Client: I have a binder design for Cupin, a protein from Capnocytophaga, and the chosen site looks awkward. One loop of the target carries Lys42, Arg43, His44, Lys45 and Arg48, so it is rich in positive charge, yet Ala46 and Pro47 sit in the same stretch, and nonpolar strand residues such as Val19, Val31, Met41, Leu96 and Leu98 lie close by. How does one small protein satisfy both?

Consultant: That is the problem to solve: charged and greasy surfaces side by side, each asking for different partners. Keep in mind that every structure and every outcome we discuss is computed, and none has been measured.

Client: Here are the sequences. The target, which may be one domain of the full protein, is: MMTASMLKDVTYKDDKPNVEVILETEFTKEVRIAFKEGQIMKRHKAPRAIVVQVLEGKINFEVGETIYQLNKGDFITLKATIVHELKALENSVVRLSLSKYETQEIEKSKK

Client: The starting binder, a minibinder of 80 residues, is: GIEEIIERIFKRFRDEDTSPEDILIELYYELEEEAEDGDEEVREFFDSFQDIVYMYWLENGDINVETIERMFERFWEANQ

Predicted starting complex, target first:
Amino acid sequence: MMTASMLKDVTYKDDKPNVEVILETEFTKEVRIAFKEGQIMKRHKAPRAIVVQVLEGKINFEVGETIYQLNKGDFITLKATIVHELKALENSVVRLSLSKYETQEIEKSKK
Amino acid sequence: GIEEIIERIFKRFRDEDTSPEDILIELYYELEEEAEDGDEEVREFFDSFQDIVYMYWLENGDINVETIERMFERFWEANQ
């Protein structure tokens, strides 16, 4: 059994979001991303499905031409193929959960 | 085999302004071509390598071809 905190001892960087792995298990990697206001995590995609949660602050989460404004407590989840970008509208702490397993529904549904 | 693939792919990408995503896609296709049917070990190896590159990119905000090449060489050696 392991415990960890996304909100204890948060530090920020001046020139880029501060990324730190807080907890890693057999099935997930739990990453904290600390943003100063205006910082951007540039367009990219993850190798597997992710859940992104805003723990403090406010984030514009861009997917395609849509911007989802995420406030404290809000989640968004993405499949690996989805290109996304994050921009902090204020100092923010973001939890990124990277799955260590693939979703397999497509393989089971051979049509 | 693998040494030739590494040299060809990474030499090409050093001469071009190629995104990390494109590098990984090309590397996967070249490795898949060398693998016979049922060589899932190569596919699992590549999936693990993608994670390593992703975390590096998250932590540093950027990654270049030379760094991806060095990471691949170290990862390949560790998995022999």
């Amino acid at each position: 059994m392991m415990t960890a905190s996304m909100l204890k001892d948060v530090t920020y960087k001046d020139d880029k979001p501060n990324v730190e792995v807080i907890l890693e298990t057999e099935f997930t990697k739990e990453v904290r991303i600390a943003f100063k206001e205006g910082q951007i995590m540039k367009r990219h995609k993850a190798p597997r499905a992710i859940v992104v949660q805003v723990l403090e602050g406010k984030i514009n989460f861009e997917v395609g031409e849509t911007i989802y404004q995420l406030n404290k407590g809000d989640f968004i989840t993405l499949k690996a193929t989805i290109v996304h970008e994050l921009k902090a509208l204020e100092n923010s702490v973001v939890r990124l959960s990277l799955s260590k397993y693939e979703t397999q529904e497509i393989e089971k549904s051979k049509k | 085999g693998i040494e030739e693939i590494i040299e060809r792919i990474f030499k090409r990408f050093r001469d071009e302004d190629t995104s990390p995503e494109d590098i990984l896609i090309e590397l996967y296709y070249e490795l898949e071509e060398e693998a016979e049917d049922g060589d899932e070990e190569v596919r699992e190896f590549f999936d693990s390598f993608q994670d390593i590159v992703y975390m590096y990119w998250l932590e540093n905000g950027d990654i270049n071809v030379e760094t991806i090449e060095r990471m691949f060489e170290r990862f390949w050696e560790a998995n022999q």

Client: Its third helix covers much of the site. Tyr54 packs on the target's Ala46, Pro47 and Leu98, Trp57 on Met41, Lys42 and His44, and Asp51 forms a salt bridge with Arg48. The first trial is on helix 2, though, where the binder's Tyr29 has no steady contact with the target. Would aspartate in place of Tyr29 help or hurt the predicted interaction?

Consultant: Help, according to the prediction, so Asp29 joins the baseline. The new side chain forms a salt bridge with the target's Lys45. Nearby, the binder's Asp22 pairs with Arg43, Ile25 packs on His44 and Tyr28 packs on Ala46. The likely reason is simple charge attraction: a negative group now faces a positive loop.

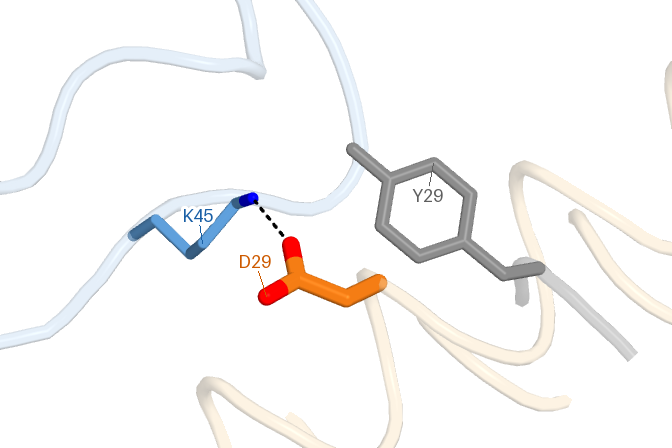
Aspartate (orange) in place of the binder's Tyr29 (gray), with the old binder laid onto the new pose and the target's Lys45 in blue. Dashes in these pictures mark polar contacts in a single prediction; the text follows the consensus of the predictions, so the two can differ.

Client: Next is helix 3, where the binder's Glu59 packs on the target's Val19 while its backbone hydrogen-bonds to Lys16. Predict the consequence of isoleucine in place of Glu59 for target engagement.

Consultant: Probably no change in engagement, so the baseline keeps Glu59. Ile59 still packs on Val19, but the hydrogen bond to Lys16 is gone, and the neighbouring Leu58 no longer packs on Val19. A greasier side chain should suit a valine, and those losses may cancel the benefit.

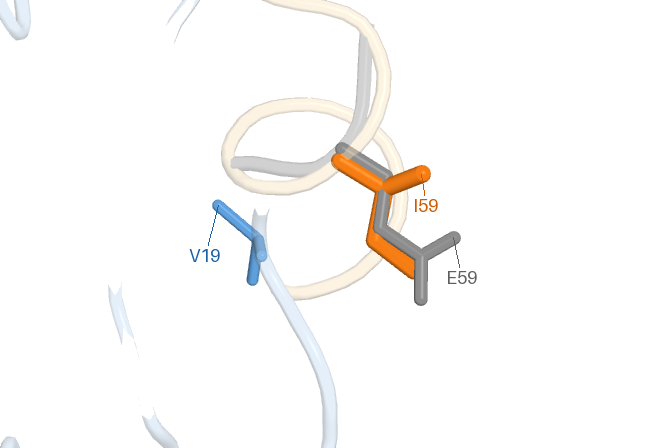
Isoleucine in place of the binder's Glu59, near the target's Val19.

Client: Back on helix 2, the binder's Ile25 packs on the target's Arg43, His44, Lys45 and Val83. Does tryptophan in place of Ile25 bring about stronger predicted binding than the baseline's?

Consultant: No, binding is predicted to weaken, and Ile25 stays. The whole binder shifts in the model, leaving Trp25 with only marginal contacts to Lys45, Ala46 and Pro47. Asp22 loses its salt bridge with Arg43, and Tyr28 loses its packing on Lys45 and Ala46. Tryptophan is probably too bulky for the space that isoleucine fills.

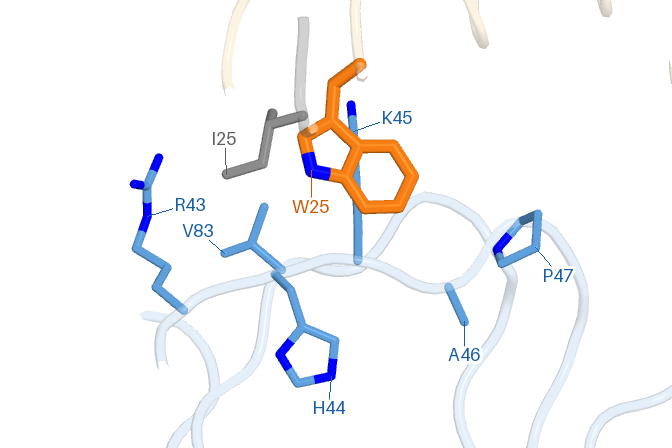
Tryptophan in place of the binder's Ile25, with the target's Arg43, His44, Lys45, Ala46, Pro47 and Val83.

Client: One position earlier, the binder's Leu24 makes only slight contact with the target's His44 and Lys45. Where does the variant with glutamine in place of Leu24 stand relative to the baseline?

Consultant: Ahead of the baseline in predicted binding, so Gln24 is carried forward. Its side chain packs on His44 and hydrogen-bonds to the backbone of Lys45. Elsewhere, the binder's Glu21 gains a salt bridge with Lys42, and Tyr54 now packs on Lys45. A polar side chain can pair with exposed backbone where leucine cannot, which plausibly accounts for the gain.

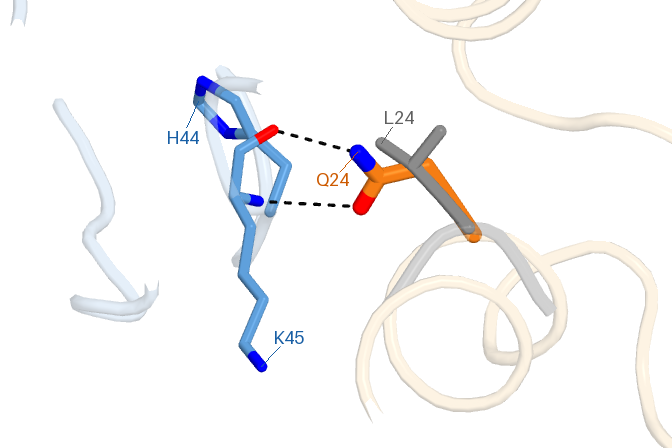
Glutamine in place of the binder's Leu24, beside the target's His44 and Lys45.

Client: The next trial has two mutations: tyrosine in place of Glu21, in the loop before helix 2, and glutamine in place of Tyr54. In the baseline, Glu21 pairs with the target's Lys42, while Tyr54 packs on Lys45, Ala46, Pro47, Leu96 and Leu98. How does the double variant fare?

Consultant: It fares much worse in the prediction, and neither mutation is kept. Tyr21 packs on Lys42 without a salt bridge, Gln54 keeps only Pro47, and Gln24 stops packing on His44. Swapping an aromatic ring for a smaller polar group on a largely nonpolar patch is a likely contributor, but the trial cannot separate that from the charge lost at position 21.

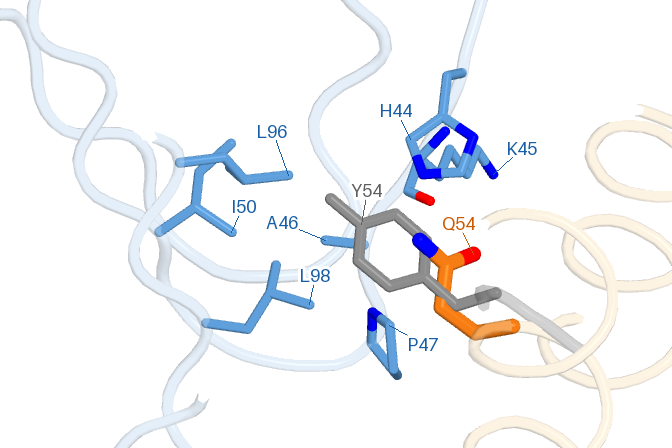
Glutamine in place of the binder's Tyr54, with the target's His44, Lys45, Ala46, Pro47, Ile50, Leu96 and Leu98.

Client: Then let me isolate position 54, with the same tyrosine contacts as before. Would leucine in place of Tyr54 help or hurt?

Consultant: Neither, really: the predicted binding is about equal, and the baseline keeps Tyr54. Leu54 packs on Ala46 and Pro47 only. Meanwhile the binder's Asp47 packs on and pairs with Arg48, and Gln50 packs on Pro47. Leucine is still nonpolar, which may be why the loss of the ring is tolerated.

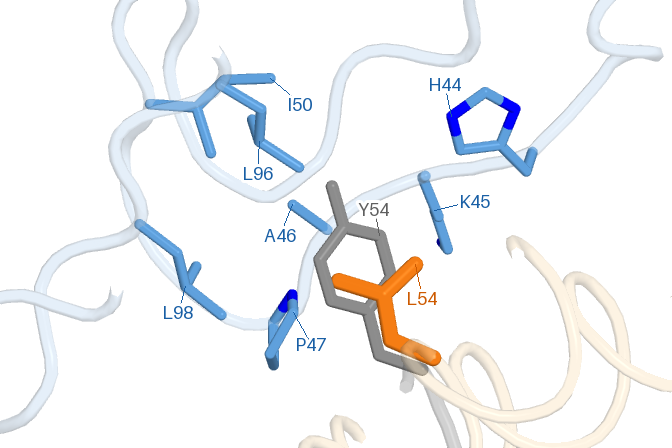
Leucine in place of the binder's Tyr54, with the target's His44, Lys45, Ala46, Pro47, Ile50, Leu96 and Leu98.

Client: Another pair, both on helix 2: lysine in place of Ile25, which packs on the target's Arg43, His44 and Val83, and histidine in place of Glu32, which forms a salt bridge with Lys45. Predict the consequence for target engagement.

Consultant: Probably no change in engagement, so both original residues stay. Lys25 packs on Lys45 and Val83 but sits near Arg43, a like charge. His32 hydrogen-bonds to the backbone of Pro47. Glu21 switches its salt bridge from Lys42 to Arg43, and Met55 gains packing on Val21, while Tyr54 loses Lys45 and Trp57 loses Lys42. Gains and losses may simply offset, and the two mutations cannot be judged separately.

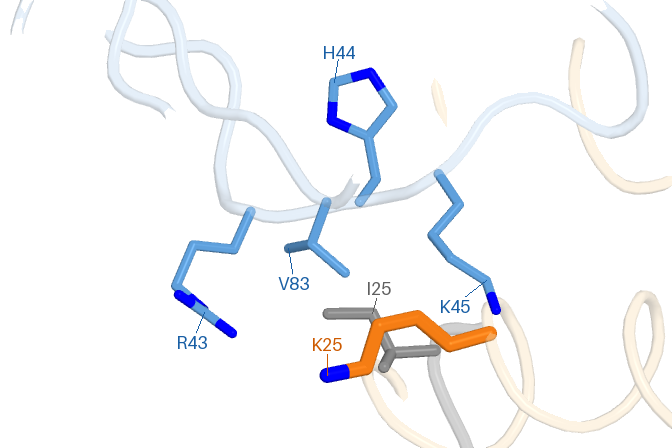
Lysine in place of the binder's Ile25, with the target's Arg43, His44, Lys45 and Val83.

Client: Now arginine in place of Gln24, together with threonine in place of Asp51. Gln24 packs on the target's His44 and hydrogen-bonds to the backbone of Lys45; Asp51 packs on Pro47 and pairs with Arg48. Is stronger predicted binding the result?

Consultant: No, binding is predicted to weaken greatly, and the baseline is unchanged. Arg24 still packs on His44 and hydrogen-bonds to the backbone of Arg43, but Thr51 makes only slight contact with Pro47, Arg48 and Leu98. Glu21 loses Lys42, although Asp62 picks it up, and Ile25 lets go of Arg43 and His44. Together the mutations add a positive charge and remove a negative one opposite a basic loop, a plausible cause, though their shares are unknown.

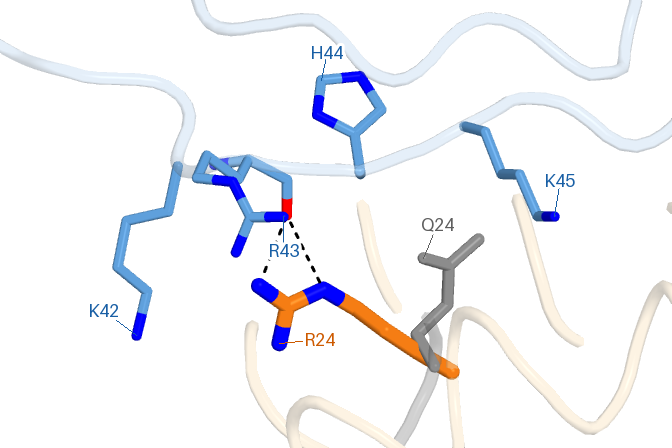
Arginine in place of the binder's Gln24, with the target's Lys42, Arg43, His44 and Lys45.

Client: Helix 1 next. The binder's Asp15 has no steady contact with the target. Where does glutamate in place of Asp15 stand relative to the baseline?

Consultant: Level with the baseline, as predicted, so Asp15 stays. Glu15 touches nothing on the target either. The salt bridge between Glu21 and Lys42 does disappear from the model, without a visible cost. The charge is the same and the site is remote, so a small effect is what one would expect.

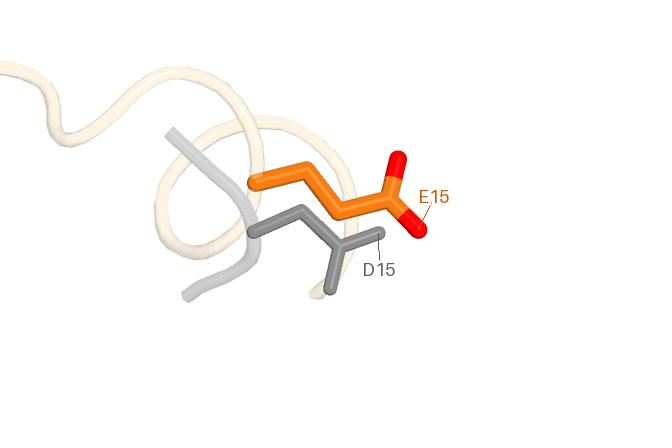
Glutamate in place of the binder's Asp15, with no target residue close enough to be drawn.

Client: Two aromatics this time: tyrosine in place of Gln24, with its His44 packing and its hydrogen bond to the backbone of Lys45, and phenylalanine in place of Gln50, a helix 3 residue that only grazes the target's Pro47. How does the pair fare against the target?

Consultant: It fares worse in the prediction, and both glutamines stay. Tyr24 reproduces the contacts of Gln24, Phe50 packs on Pro47, and Tyr28 even gains hydrogen bonds to the backbone of Ala46 and Ala80. Against that, Glu21 loses Lys42, and Ile25 loses Arg43 and Val83. Added bulk may have disturbed those neighbours, but the contacts do not settle it or say which mutation matters more.

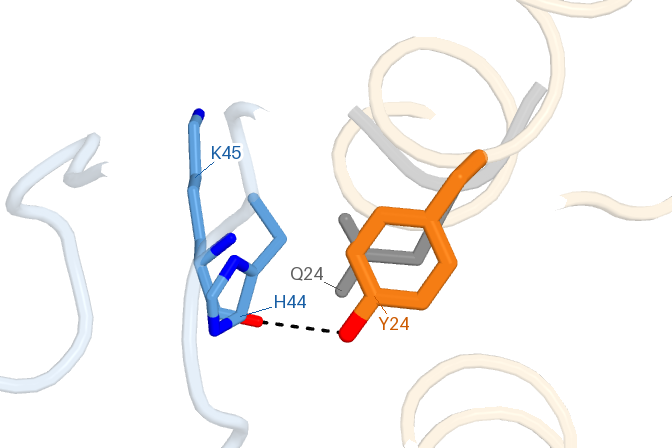
Tyrosine in place of the binder's Gln24, beside the target's His44 and Lys45.

Client: Helix 3 again, with tryptophan in place of Tyr54 and alanine in place of Leu58. Tyr54 has its packing on the target's Lys45, Ala46, Pro47, Leu96 and Leu98, and Leu58 packs on Met41. Help or hurt?

Consultant: Hurt, by the prediction, and neither is carried forward. Trp54 keeps Pro47, Leu96 and Leu98 but not Lys45 or Ala46. Ala58 only brushes Val19, and Glu59 no longer packs there, though Met55 gains Val21. Alanine is probably too small to cover Met41, yet the tryptophan may share the blame.

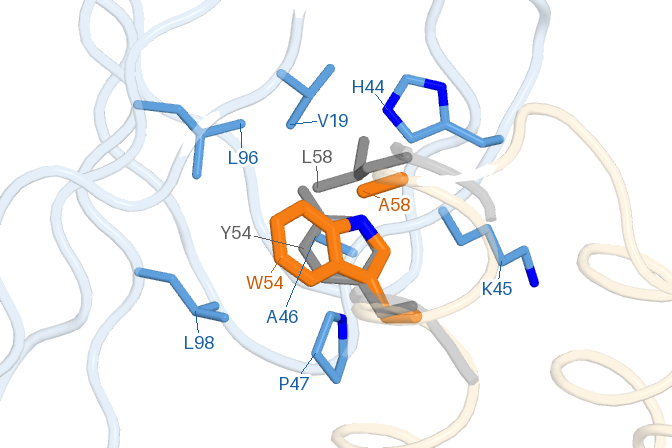
Tryptophan in place of the binder's Tyr54 and alanine in place of its Leu58, with the target's Val19, His44, Lys45, Ala46, Pro47, Leu96 and Leu98.

Client: The next pair is asparagine in place of Glu21, which forms the salt bridge with the target's Lys42, and arginine in place of Glu59, which packs on Val19 while its backbone bonds to Lys16. Predict the consequence.

Consultant: Probably stronger engagement, so Asn21 and Arg59 both enter the baseline. Asn21 hydrogen-bonds to Lys42 in place of the salt bridge, and Arg59 keeps both contacts of the old glutamate. Around them, Tyr54 and Leu58 gain packing on His44, and Met55 gains Val31. That extra packing may be what helps; the direct contacts do not explain the gain or show which mutation earns it.

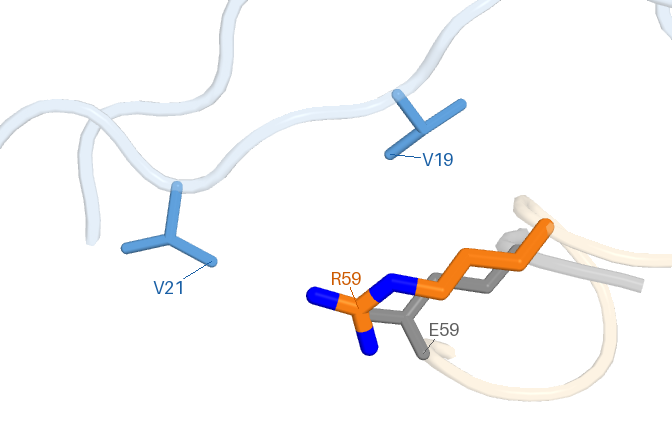
Arginine in place of the binder's Glu59, near the target's Val19 and Val21.

Client: In this baseline, Tyr54 packs on the target's His44, Lys45, Ala46, Pro47, Leu96 and Leu98. Does arginine in place of Tyr54 give stronger predicted binding?

Consultant: No, it is predicted to be far weaker, and Tyr54 stays. The model no longer settles on a reliable placement for the binder, so there are no new contacts worth reading. A positive charge set beside Lys45 and among nonpolar residues is a likely culprit.

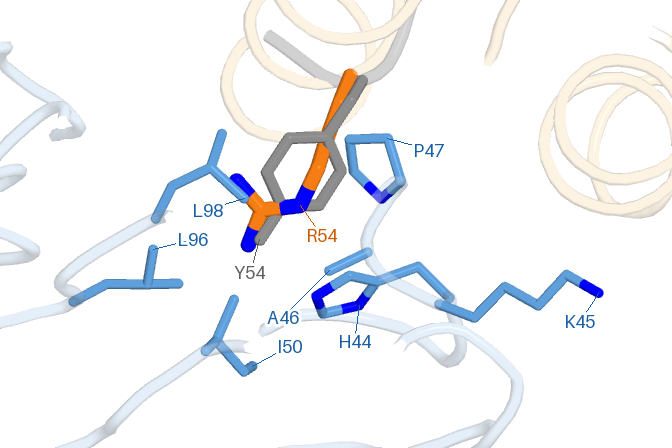
Arginine in place of the binder's Tyr54, with the target's His44, Lys45, Ala46, Pro47, Ile50, Leu96 and Leu98.

Client: The other tyrosine, Tyr28 on helix 2, packs on the target's Lys45, Ala46 and Pro47. Where does glutamine in place of Tyr28 stand?

Consultant: Behind the baseline in predicted binding, so Tyr28 stays. Gln28 packs on Lys45 and Pro47 and hydrogen-bonds to the backbone of Ala46, and Gln50 gains Pro47. However, Tyr54 and Leu58 both lose their packing on His44. The new hydrogen bond apparently does not repay the lost aromatic surface.

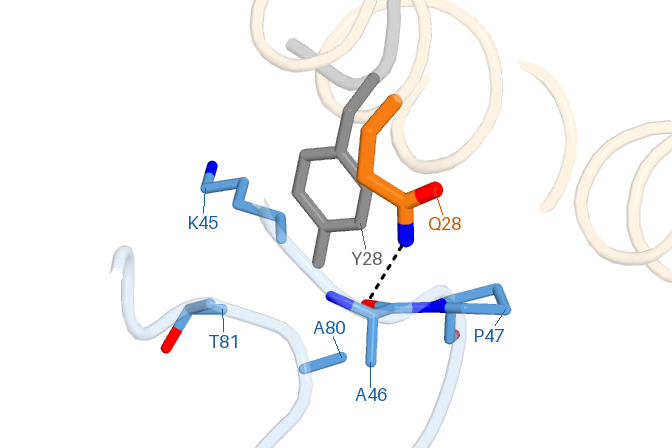
Glutamine in place of the binder's Tyr28, with the target's Lys45, Ala46, Pro47, Ala80 and Thr81.

Client: What about glutamate in place of Asp29, the residue now pairing with the target's Lys45? How does it fare?

Consultant: About equally, in the prediction, and Asp29 remains. Glu29 makes only slight contact with Lys45, without a steady salt bridge. The negative charge is still in the neighbourhood, which may be enough to hold the level.

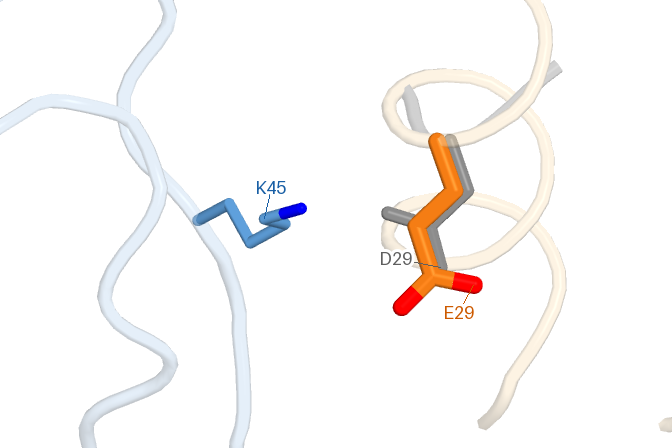
Glutamate in place of the binder's Asp29, beside the target's Lys45.

Client: Now arginine in place of Lys11, a helix 1 residue with no steady target contact, and serine in place of Asp47, at the start of helix 3, which packs on and pairs with the target's Arg48. Would these help or hurt?

Consultant: Help, the prediction says, so Arg11 and Ser47 join the baseline. Arg11 still touches nothing on the target, and Ser47 replaces the salt bridge with a hydrogen bond to Arg48. On charge alone one would not expect a gain, and the contacts do not explain it. Nor can the credit be assigned to either mutation.

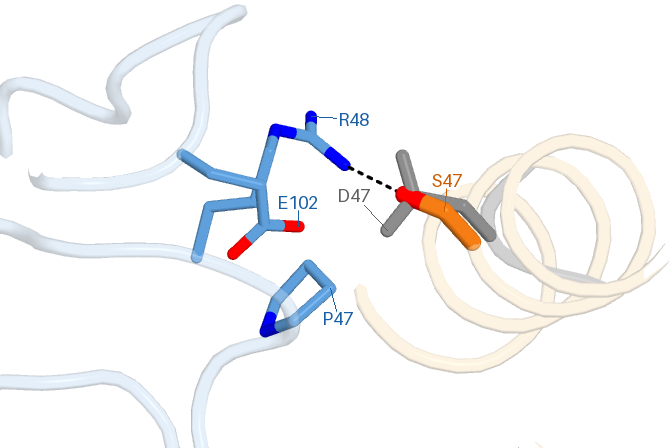
Serine in place of the binder's Asp47, with the target's Pro47, Arg48 and Glu102.

Client: Next, glutamine in place of Asp29, which pairs with the target's Lys45, and tryptophan in place of Ser47, which hydrogen-bonds to Arg48. Predict the consequence for engagement.

Consultant: Probably weaker engagement, so Asp29 and Ser47 stay. Gln29 barely reaches Lys45, while Trp47 packs on Arg48, Tyr101 and Glu102. More surface is covered at position 47, yet the design slips. Losing the negative charge at position 29 is a reasonable suspect, though the tryptophan is not cleared.

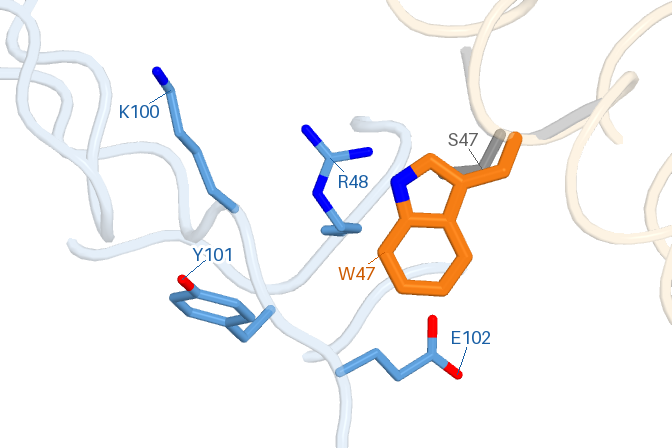
Tryptophan in place of the binder's Ser47, with the target's Arg48, Lys100, Tyr101 and Glu102.

Client: And glutamate in place of Asp51, whose salt bridge is with the target's Arg48? Is the predicted binding stronger?

Consultant: No; it matches the baseline, and Asp51 stays. Glu51 pairs with both Lys29 and Arg48 and packs on Leu98, but it also lies near the target's Glu24, a like charge. Elsewhere, Tyr28 trades Ala46 and Pro47 for Ala80, Glu32 loses Lys45, and Trp57 and Asn60 gain hydrogen bonds to the backbone of Lys42 and to Lys16. The longer acid's extra reach probably brings gains and costs that balance.

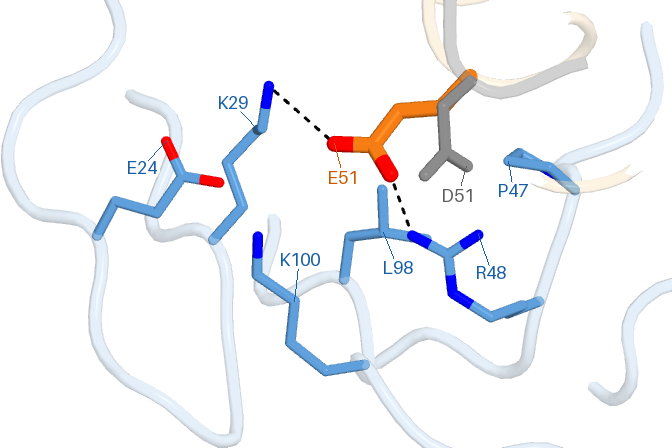
Glutamate in place of the binder's Asp51, with the target's Glu24, Lys29, Pro47, Arg48, Leu98 and Lys100.

Client: So which design comes out on top?

Consultant: The baseline as it now stands, with Arg11, Asn21, Gln24, Asp29, Ser47 and Arg59 in place of the original residues. It is predicted to bind far better than the start, and its modelled interface is confident. The full sequence is: GIEEIIERIFRRFRDEDTSPNDIQIELYDELEEEAEDGDEEVREFFSSFQDIVYMYWLRNGDINVETIERMFERFWEANQ

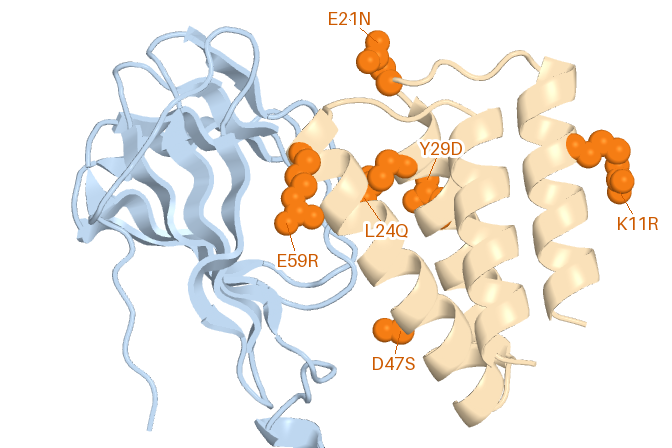
The whole final complex, with the target in pale blue, the binder in pale orange and the side chains that differ from the start as orange spheres.

Client: What, then, does this target want from a binder?

Consultant: The predictions favor a division of labour. Facing the basic loop, they favor acids: at position 29, aspartate improves on tyrosine and glutamate does equally well, and at position 51 either acid serves opposite Arg48. Glu32 also pairs with Lys45, but its only replacement came with another mutation and cost nothing overall.

Not every position there needs a charge. Glutamine suits position 24, where it reaches the backbone of Lys45. Asparagine at 21 and serine at 47 each belong to an improved pair, so their own value is likely but unproven.

Client: And the greasy side?

Consultant: Keep a nonpolar side chain at position 54, over Ala46, Pro47, Leu96 and Leu98; tyrosine and leucine look equivalent there. Keep tyrosine at 28 and a side chain no bulkier than isoleucine at 25. Leu58 over Val19 and Met41, Met55 on Val31, and Trp57 on Lys42 and His44 complete the surface, though only Leu58 among them was varied, and only within a pair. Position 59 is more forgiving, since isoleucine matches glutamate, and arginine sits in an improved pair.

Client: What should I avoid?

Consultant: Arginine at 54 is the clearest warning, followed by tryptophan at 25 and glutamine at 28. Be wary of adding positive charge at 24 or dropping the acid at 51, a combination predicted to do great harm, and of removing the charge at 29. And do not judge by contacts alone: some variants gain them and still fall behind.